A leucine at the very end of the target chain lay within the binding site, a surface formed by strands, a helix and nearby loops. The target was the bacterial UPF0250 protein DSM104440_03682, and the binder was a nanobody. All structures and all changes in binding came from computation, and none was measured.

Target sequence: MQSPPDPSQSPLQFPTVFPIKVMGRREDGFAQVVSEITLKHAPDFHPETIEMRSSKNGRYISFTVTINAKSREQLDALYSELSKHPMVLMVL

Starting nanobody: QLQLVESGGGLVQAGGSMRLSCAASGTIDDYLMGWHRQAPGKQRELVAKIGNYKTEYDDSVKGRFTISRDNTKNTVYLQMNSLKVEDTAVYYCAAATILEGDWAYWGQGTQVTVSS

Predicted complex (target, then binder):
């Protein structure tokens, strides 16, 4: 069946506004780490726009950083560095 | 509680194709989604997983299987091509987020049988 492409599976067209969810344990400095890594790869990111959500039991935290993604290379580098950081358990 | 329901399994000849679907009862935007399988007498194994950006595949299915997601329909798919007898298994859809634990939600499974 050849329906129109699934929007979530369409190739990215750059530049694009791109939200990234970064999840880990609630620890002091985690927000700062996420912001610093994001700024390194996306200098036009505004850290005050970071969104935060906690798990029901308060043990885990999710940050959403939204960047103006300029290339696949930029996104790949940002995802890689976030994923390697010891405080980060999951990047979506 | 997120509920997952798989569909699309059945009997298929070796070399054939099949597409599995996984319908979620709610929003999947915050979940890592995956397909696992369990062949008779074997441990359950991850086949493919998909976030909002990246996909990963077990080496045994690379180039033959494609995972995809449609967050607007809360659905995950597994397109399986060039099927082999060793792909015979019960296939399970699963969802993970660190906020609710690793693979915290599982479907009931759908049988895929590949005959020679």
């Amino acid at each position: 069946m050849q329906s129109p492409p699934d929007p979530s599976q369409s190739p990215l067209q750059f530049p694009t506004v791109f939200p990234i969810k970064v999840m880990g344990r609630r620890e002091d400095g985690f927000a700062q780490v996420v912001s610093e890594i994001t700024l390194k790869h996306a200098p036009d990111f505004h850290p005050e726009t970071i969104e935060m959500r906690s798990s029901k039991n308060g043990r885990y935290i999710s940050f959403t950083v939204t960047i103006n993604a300029k290339s696949r290379e930029q996104l790949d580098a940002l995802y890689s560095e976030l994923s390697k950081h010891p405080m980060v358990l999951m990047v979506l | 509680q997120l509920q997952l329901v798989e569909s699309g399994g059945g009997l298929v000849q070796a070399g054939g194709s099949m597409r599995l679907s996984c319908a979620a009862s709610g929003t999947i935007d915050d979940y890592l989604m995956g397909w696992h399988r369990q062949a008779p007498g074997k441990q359950r194994e991850l086949v493919a997983k998909i976030g909002n950006y990246k996909t990963e595949y077990d080496d045994s299915v690379k180039g033959r299987f494609t995972i995809s997601r449609d967050n607007t329909k809360n659905t995950v798919y597994l397109q399986m091509n060039s099927l082999k007898v060793e792909d015979t298994a019960v296939y399970y859809c699963a969802a993970a987020t660190i906020l609710e634990g690793d693979w915290a939600y599982w479907g009931q499974g759908t049988q895929v049988t590949v005959s020679s």

Residues were numbered sequentially along each chain, not by an antibody scheme. Every mutation was in the nanobody, and each variant was compared with the reference, the best design up to that point.

The first variant changed tyrosine 53 to tryptophan and lysine 54 to leucine, both in CDR2. Tyr53 had sat among target Leu12, Phe18, Leu75 and Tyr79, hydrogen bonding to Arg72 and Asp76, while Lys54 had rested on Tyr79. Computed binding went up, and this variant became the reference. In a shifted pose, Trp53 kept the hydrophobic contacts and the Asp76 bond and now packed against Arg72, while Leu54 stayed on Tyr79. Binder Ile98 gained target Met90, and binder Leu32 lost target Leu92. A larger ring and an uncharged neighbour probably suited this largely nonpolar patch, though neither was tested alone.

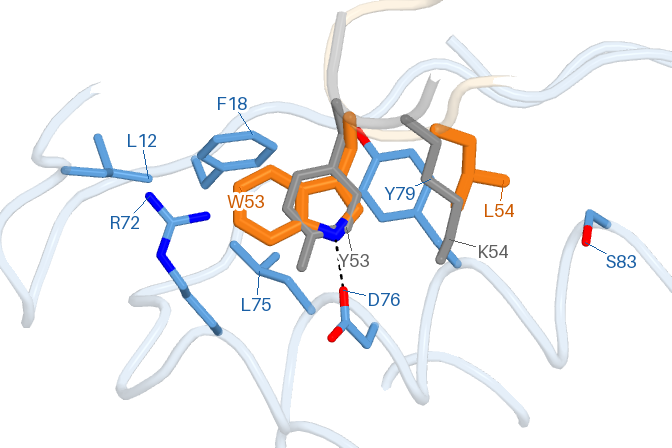
Tyrosine 53 to tryptophan and lysine 54 to leucine, with old side chains in gray, new ones in orange, and target residues including Phe18, Asp76 and Tyr79 in blue. Throughout, dashed lines are the polar contacts of just the one model drawn; only those that persist from model to model count as bonds in the text.

Next came leucine 32 to methionine in CDR1, with threonine 55 to alanine and glutamate 56 to aspartate in CDR2. Only Leu32 had a lasting target contact, with Met90. The set was predicted to be neutral and was not kept. Met32 lay against the same methionine and the other two stayed clear of the target, consistent with an interface that had hardly changed.

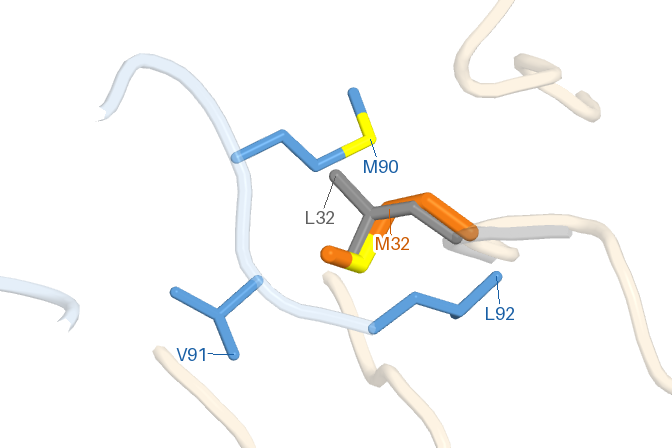
Leucine 32 to methionine, beside target Met90, Val91 and Leu92.

Glycine 51 to tyrosine, tryptophan 53 to lysine and leucine 99 to aspartate were tried together. Gly51 had grazed target Leu92, Trp53 had occupied the patch around Phe18, and Leu99 in CDR3 had touched target Ser55 and Ser62. The variant ranked far worse and could not be placed reliably on the target. Loss of the aromatic ring, crowding at position 51 and the new charges were all plausible causes.

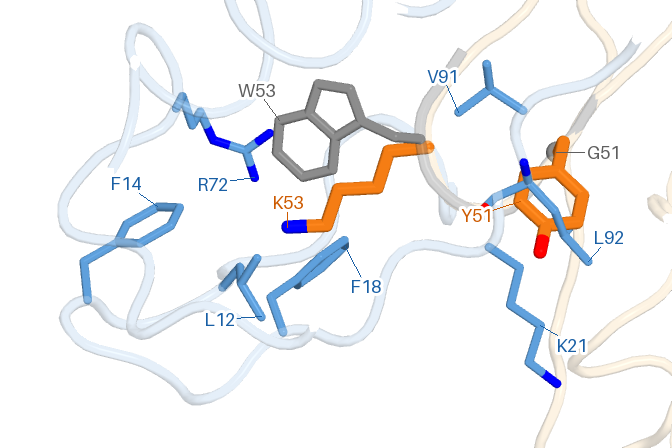
Tryptophan 53 to lysine and glycine 51 to tyrosine, overlaid on the reference pose near target Phe18, Arg72 and Leu92.

Another variant paired tryptophan 53 to tyrosine, in the Phe18 patch, with threonine 55 to proline, at a position without steady target contact. This was predicted to be highly damaging. Tyr53 held most of the patch and the bond to target Asp76, but the pose moved and binder Leu54 came off target Tyr79. Proline may have distorted CDR2, although its effect was not separated from that of the smaller ring.

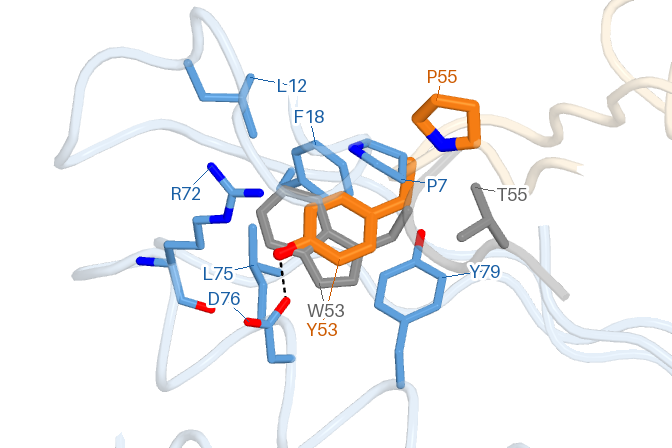
Tryptophan 53 to tyrosine and threonine 55 to proline, with target Phe18, Asp76 and Tyr79.

Asparagine 52 to serine, leucine 54 to tyrosine and leucine 99 to phenylalanine followed. On the target, Asn52 had contacted Leu92, Leu54 had met Tyr79, and Leu99 had reached Ser55 and Ser62. Computed binding went down sharply, leaving no dependable model of the complex. The rings may have fitted poorly where the leucines had been.

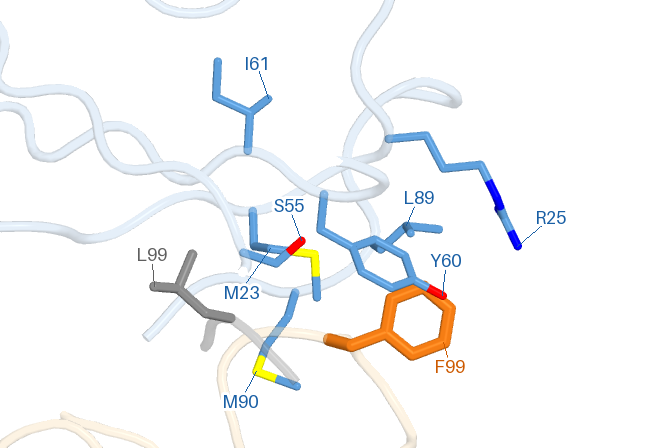
Leucine 99 to phenylalanine, superimposed on the reference pose near target Met23, Ser55 and Tyr60.

Glycine 51 to leucine, alanine 96 to threonine and glycine 101 to asparagine enlarged small residues that had only brushed the target: the first at Leu92, the second at Met90 and the third at Met23 and Met90. The combination was expected to hurt badly. No clear binding arrangement emerged, perhaps because these positions had little spare room or needed glycine's backbone flexibility.

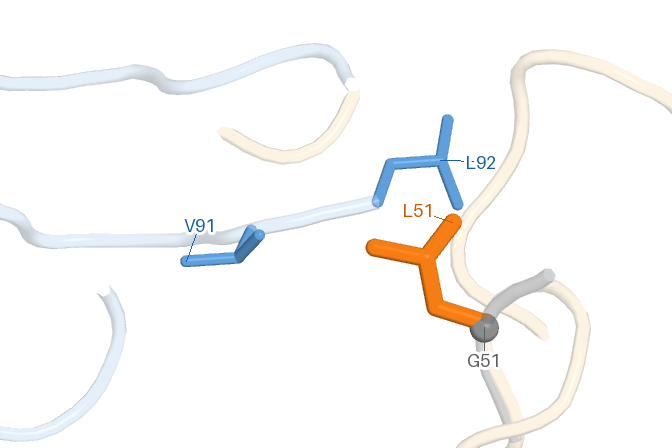
Glycine 51 to leucine, placed on the reference pose beside target Val91 and Leu92.

The next variant carried aspartate 30 to glycine, isoleucine 98 to arginine and glycine 101 to lysine. Asp30 in CDR1 had formed a salt bridge with target Lys21. Ile98 had lain against that lysine, Met23 and Met90, with Gly101 just reaching the methionines. It ranked much worse, and its placement was uncertain. Removing an acid while adding positive charges near Lys21 may have turned attraction into repulsion.

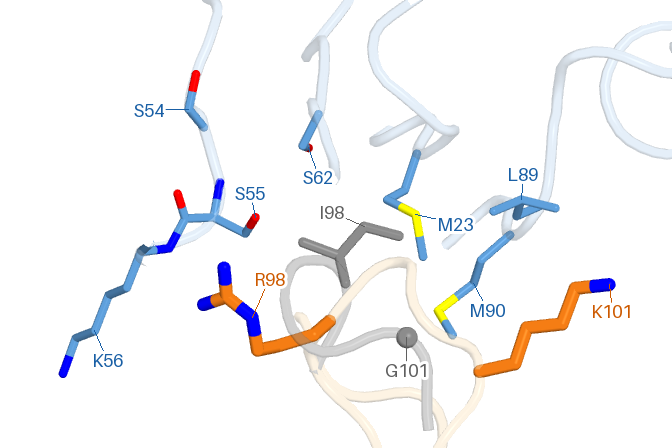
Isoleucine 98 to arginine and glycine 101 to lysine, overlaid on the reference pose near target Met23, Lys56 and Met90.

In CDR2, asparagine 52 to glutamate and leucine 54 to tryptophan replaced the residues touching target Leu92 and Tyr79, respectively. The pair was predicted to be strongly deleterious. With no trustworthy pose, a charge beside the terminal leucine and excess bulk at Tyr79 remained only possible explanations.

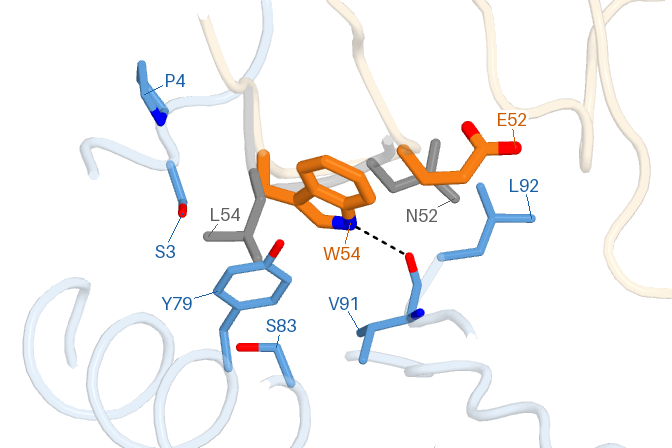
Leucine 54 to tryptophan and asparagine 52 to glutamate, with target Tyr79, Ser83 and Leu92.

Aspartate 30 to tyrosine, glycine 51 to lysine and isoleucine 98 to aspartate altered the partner of target Lys21, the glycine near Leu92 and the side chain covering Met23 and Met90. Computed binding fell steeply, and the nanobody found no convincing position. The variant probably gave up both the salt bridge and the nonpolar cover for the methionines.

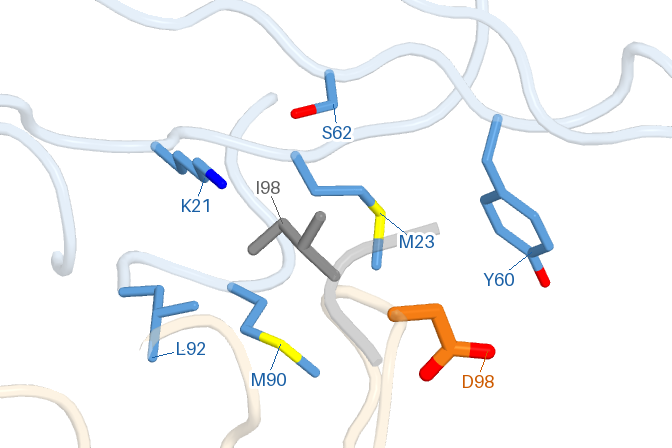
Isoleucine 98 to aspartate, set on the reference pose among target Lys21, Met23 and Met90.

Tyrosine 31 to phenylalanine was combined with asparagine 52 to aspartate and leucine 54 to aspartate. Tyr31 had skimmed target Leu92, Asn52 had packed against it, and Leu54 had leaned on target Tyr79. This variant ranked far below the reference, without a reliable pose. The cost of burying carboxylates against nonpolar side chains was a likely reason.

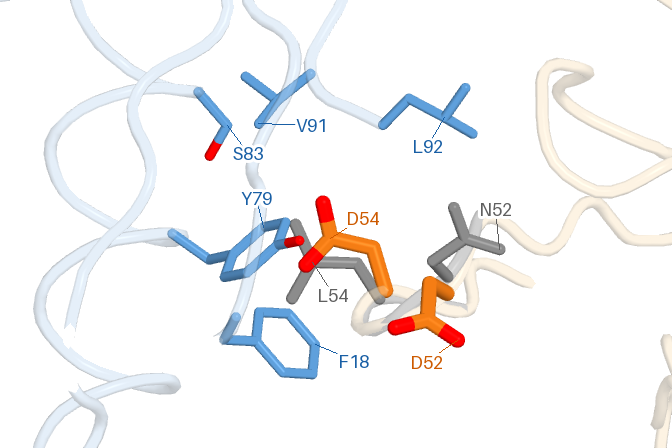
Asparagine 52 to aspartate and leucine 54 to aspartate, overlaid on the reference pose near target Phe18, Tyr79 and Leu92.

Leucine 32 to methionine and glutamate 56 to aspartate then reappeared, alongside isoleucine 98 to valine. Leu32 had touched target Met90, Glu56 had no steady partner, and Ile98 had contacted target Lys21, Met23 and Met90. The set was predicted to be beneficial, and all three mutations were carried forward. As the pose adjusted, Met32 spanned target Met90 and Leu92, and Val98 settled on Met23, Tyr60 and Leu89. The other two mutations had been part of a neutral variant, which hinted that the smaller valine mattered but did not isolate it.

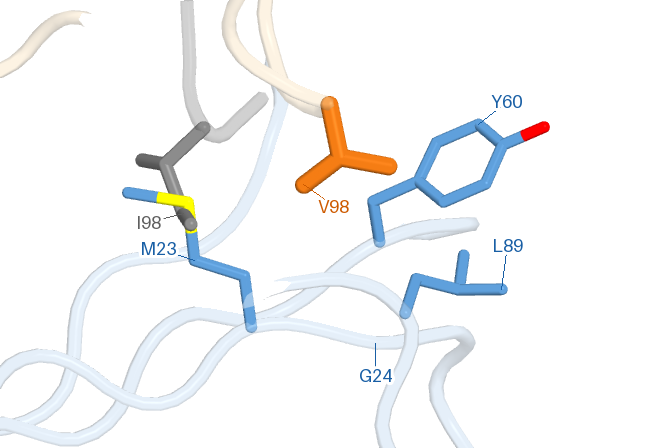
Isoleucine 98 to valine, with the previous binder overlaid on the new pose near target Met23, Tyr60 and Leu89.

Aspartate 30 to glutamate and leucine 54 to isoleucine changed the partners of target Lys21 and Tyr79. Computed binding went down. Both contacts survived, but the nanobody shifted and its Val98 lost target Leu89. Side-chain length or branching seemed to matter even when the chemistry was preserved.

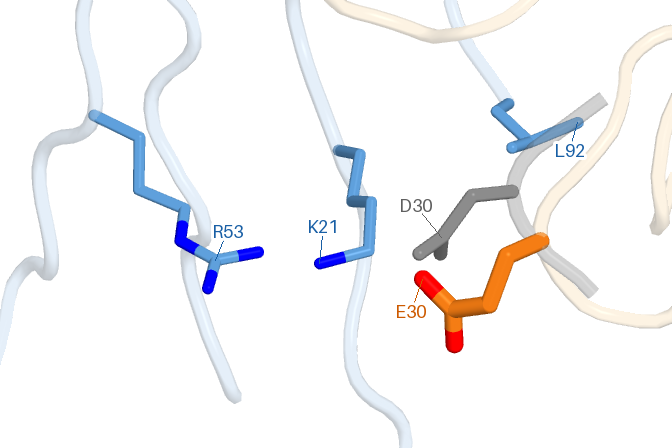
Aspartate 30 to glutamate, with target Lys21, Arg53 and Leu92.

Methionine 32 to leucine came with threonine 97 to alanine. Met32 had covered target Met90 and Leu92, while Thr97 had lightly touched Met23 and Met90. The pair was predicted to be tolerated, and the reference stayed. Leu32 lost target Leu92, and Ala97 only grazed Met90. Binder Val98 traded target Tyr60 and Leu89 for Leu92, and binder Leu99 gained Ile61 and Ser62, so gains may have offset losses.

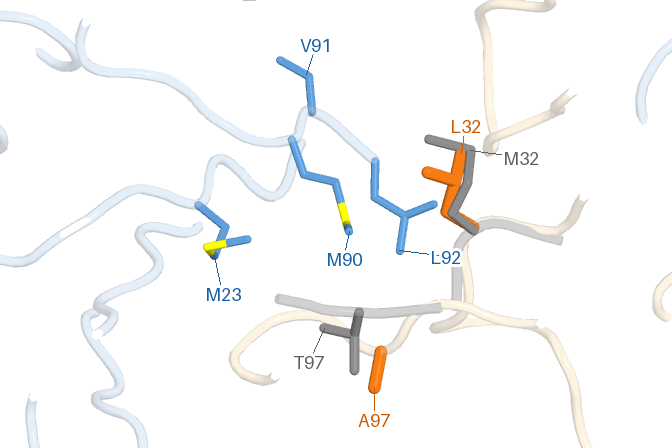
Methionine 32 to leucine and threonine 97 to alanine, beside target Met23, Met90 and Leu92.

Glycine 51 to arginine, leucine 54 to isoleucine and leucine 99 to tyrosine were made together. Gly51 had bordered target Leu92, Leu54 had met Tyr79, and Leu99 had rested on Ser55 and Tyr60. They were expected to hurt greatly, and no credible pose was found. Every replacement of Gly51 had ended this way, suggesting a lack of space, although each came with other mutations.

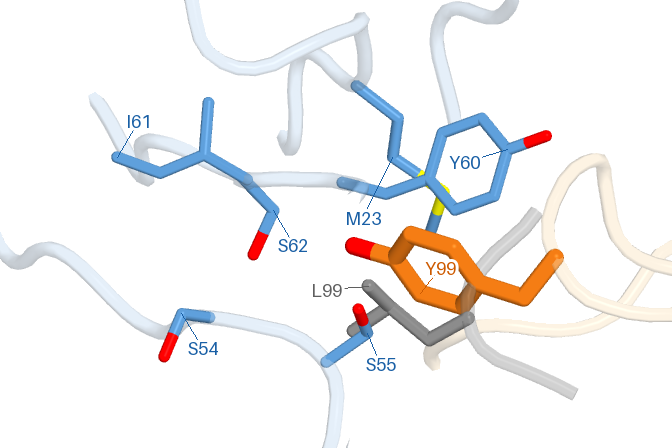
Leucine 99 to tyrosine, near target Ser55, Tyr60 and Ser62.

A further variant combined asparagine 52 to valine with glutamate 100 to aspartate and tryptophan 103 to phenylalanine. Asn52 had touched target Leu92, whereas the two CDR3 residues had no lasting contact. It was predicted to be advantageous and became the reference. Val52 bridged target Phe18 and Leu92, Asp100 brushed Met23 and Met90, and Phe103 stayed off the target. In the shifted pose, binder Val98 gained target Lys21, Ser62 and Met90, while CDR3 let go of Tyr60 and Leu89. A nonpolar residue between Phe18 and Leu92 plausibly helped, but the three mutations shared the result.

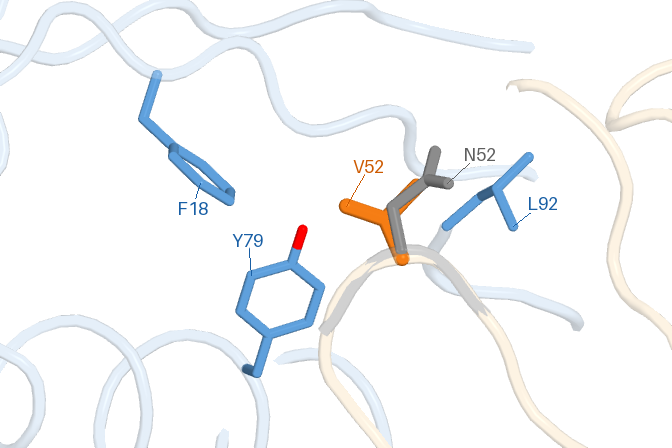
Asparagine 52 to valine, with target Phe18, Tyr79 and Leu92.

Aspartate 30 to serine and leucine 99 to tyrosine replaced the acid paired with target Lys21 and the leucine lying along target Arg53, Ser54 and Ser55. Computed binding dropped a long way. Ser30 made only glancing contact with Lys21 and Leu92, and Tyr99 lay on Arg53 and Ser62 in an altered pose. The lost salt bridge probably contributed, as may the ring at position 99.

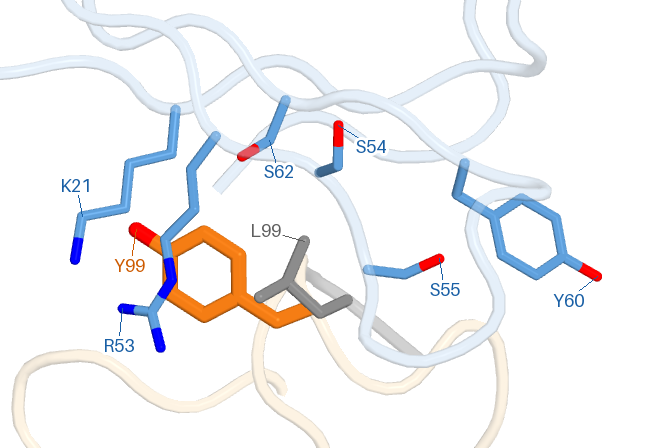
Leucine 99 to tyrosine, among target Lys21, Arg53, Ser55 and Ser62.

Valine 52 to asparagine, tryptophan 53 to tyrosine and valine 98 to proline formed another set. Val52 had joined target Phe18 and Leu92, Trp53 had filled the neighbouring patch, and Val98 had touched target Lys21, Ser62, Met90 and Leu92. The variant ranked far worse. Asn52 lost Phe18 and Pro98 moved to Met23 and Tyr60, while Tyr53 hydrogen bonded to Arg72 and Asp76. The added polar contact apparently did not make up for the altered packing.

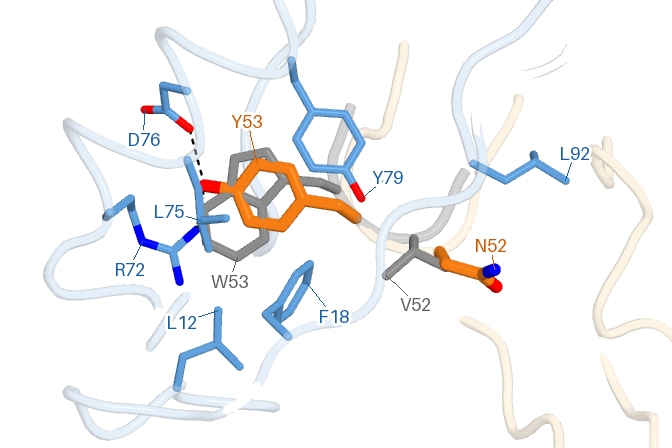
Tryptophan 53 to tyrosine and valine 52 to asparagine, with target Phe18, Arg72, Asp76 and Leu92.

The best design overall was the variant that introduced Val52. It differed from the start by Met32, Val52, Trp53, Leu54, Asp56, Val98, Asp100 and Phe103, ranked far better, and had a confidently predicted interface.

Final nanobody: QLQLVESGGGLVQAGGSMRLSCAASGTIDDYMMGWHRQAPGKQRELVAKIGVWLTDYDDSVKGRFTISRDNTKNTVYLQMNSLKVEDTAVYYCAAATVLDGDFAYWGQGTQVTVSS

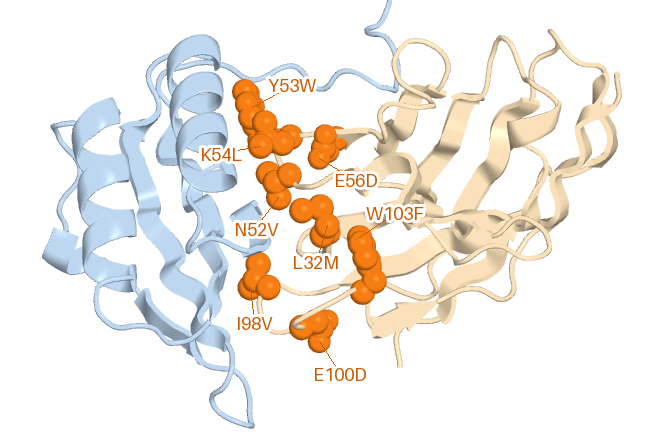
The final complex, with the target in pale blue, the nanobody in pale orange and side chains that differ from the start as orange spheres.

For this target, the predictions favored a mostly hydrophobic interface with a salt bridge from binder Asp30 to target Lys21. In CDR2, they preferred tryptophan at 53 against target Leu12, Phe18, Arg72, Leu75 and Tyr79, with a hydrogen bond to Asp76. It was flanked by valine at 52 on Phe18 and Leu92, and by leucine at 54 on Tyr79. On the target's strands, they favored methionine or leucine at binder position 32 and a compact valine at 98 around Met90, with leucine at 99 along target Arg53 to Ser55. Judging from combined mutations, they disfavored replacing Asp30 or Gly51, enlarging Gly101, placing charges at 52, 53, 54, 98 or 99, adding aromatic rings at 54 or 99, and introducing proline at 55 or 98.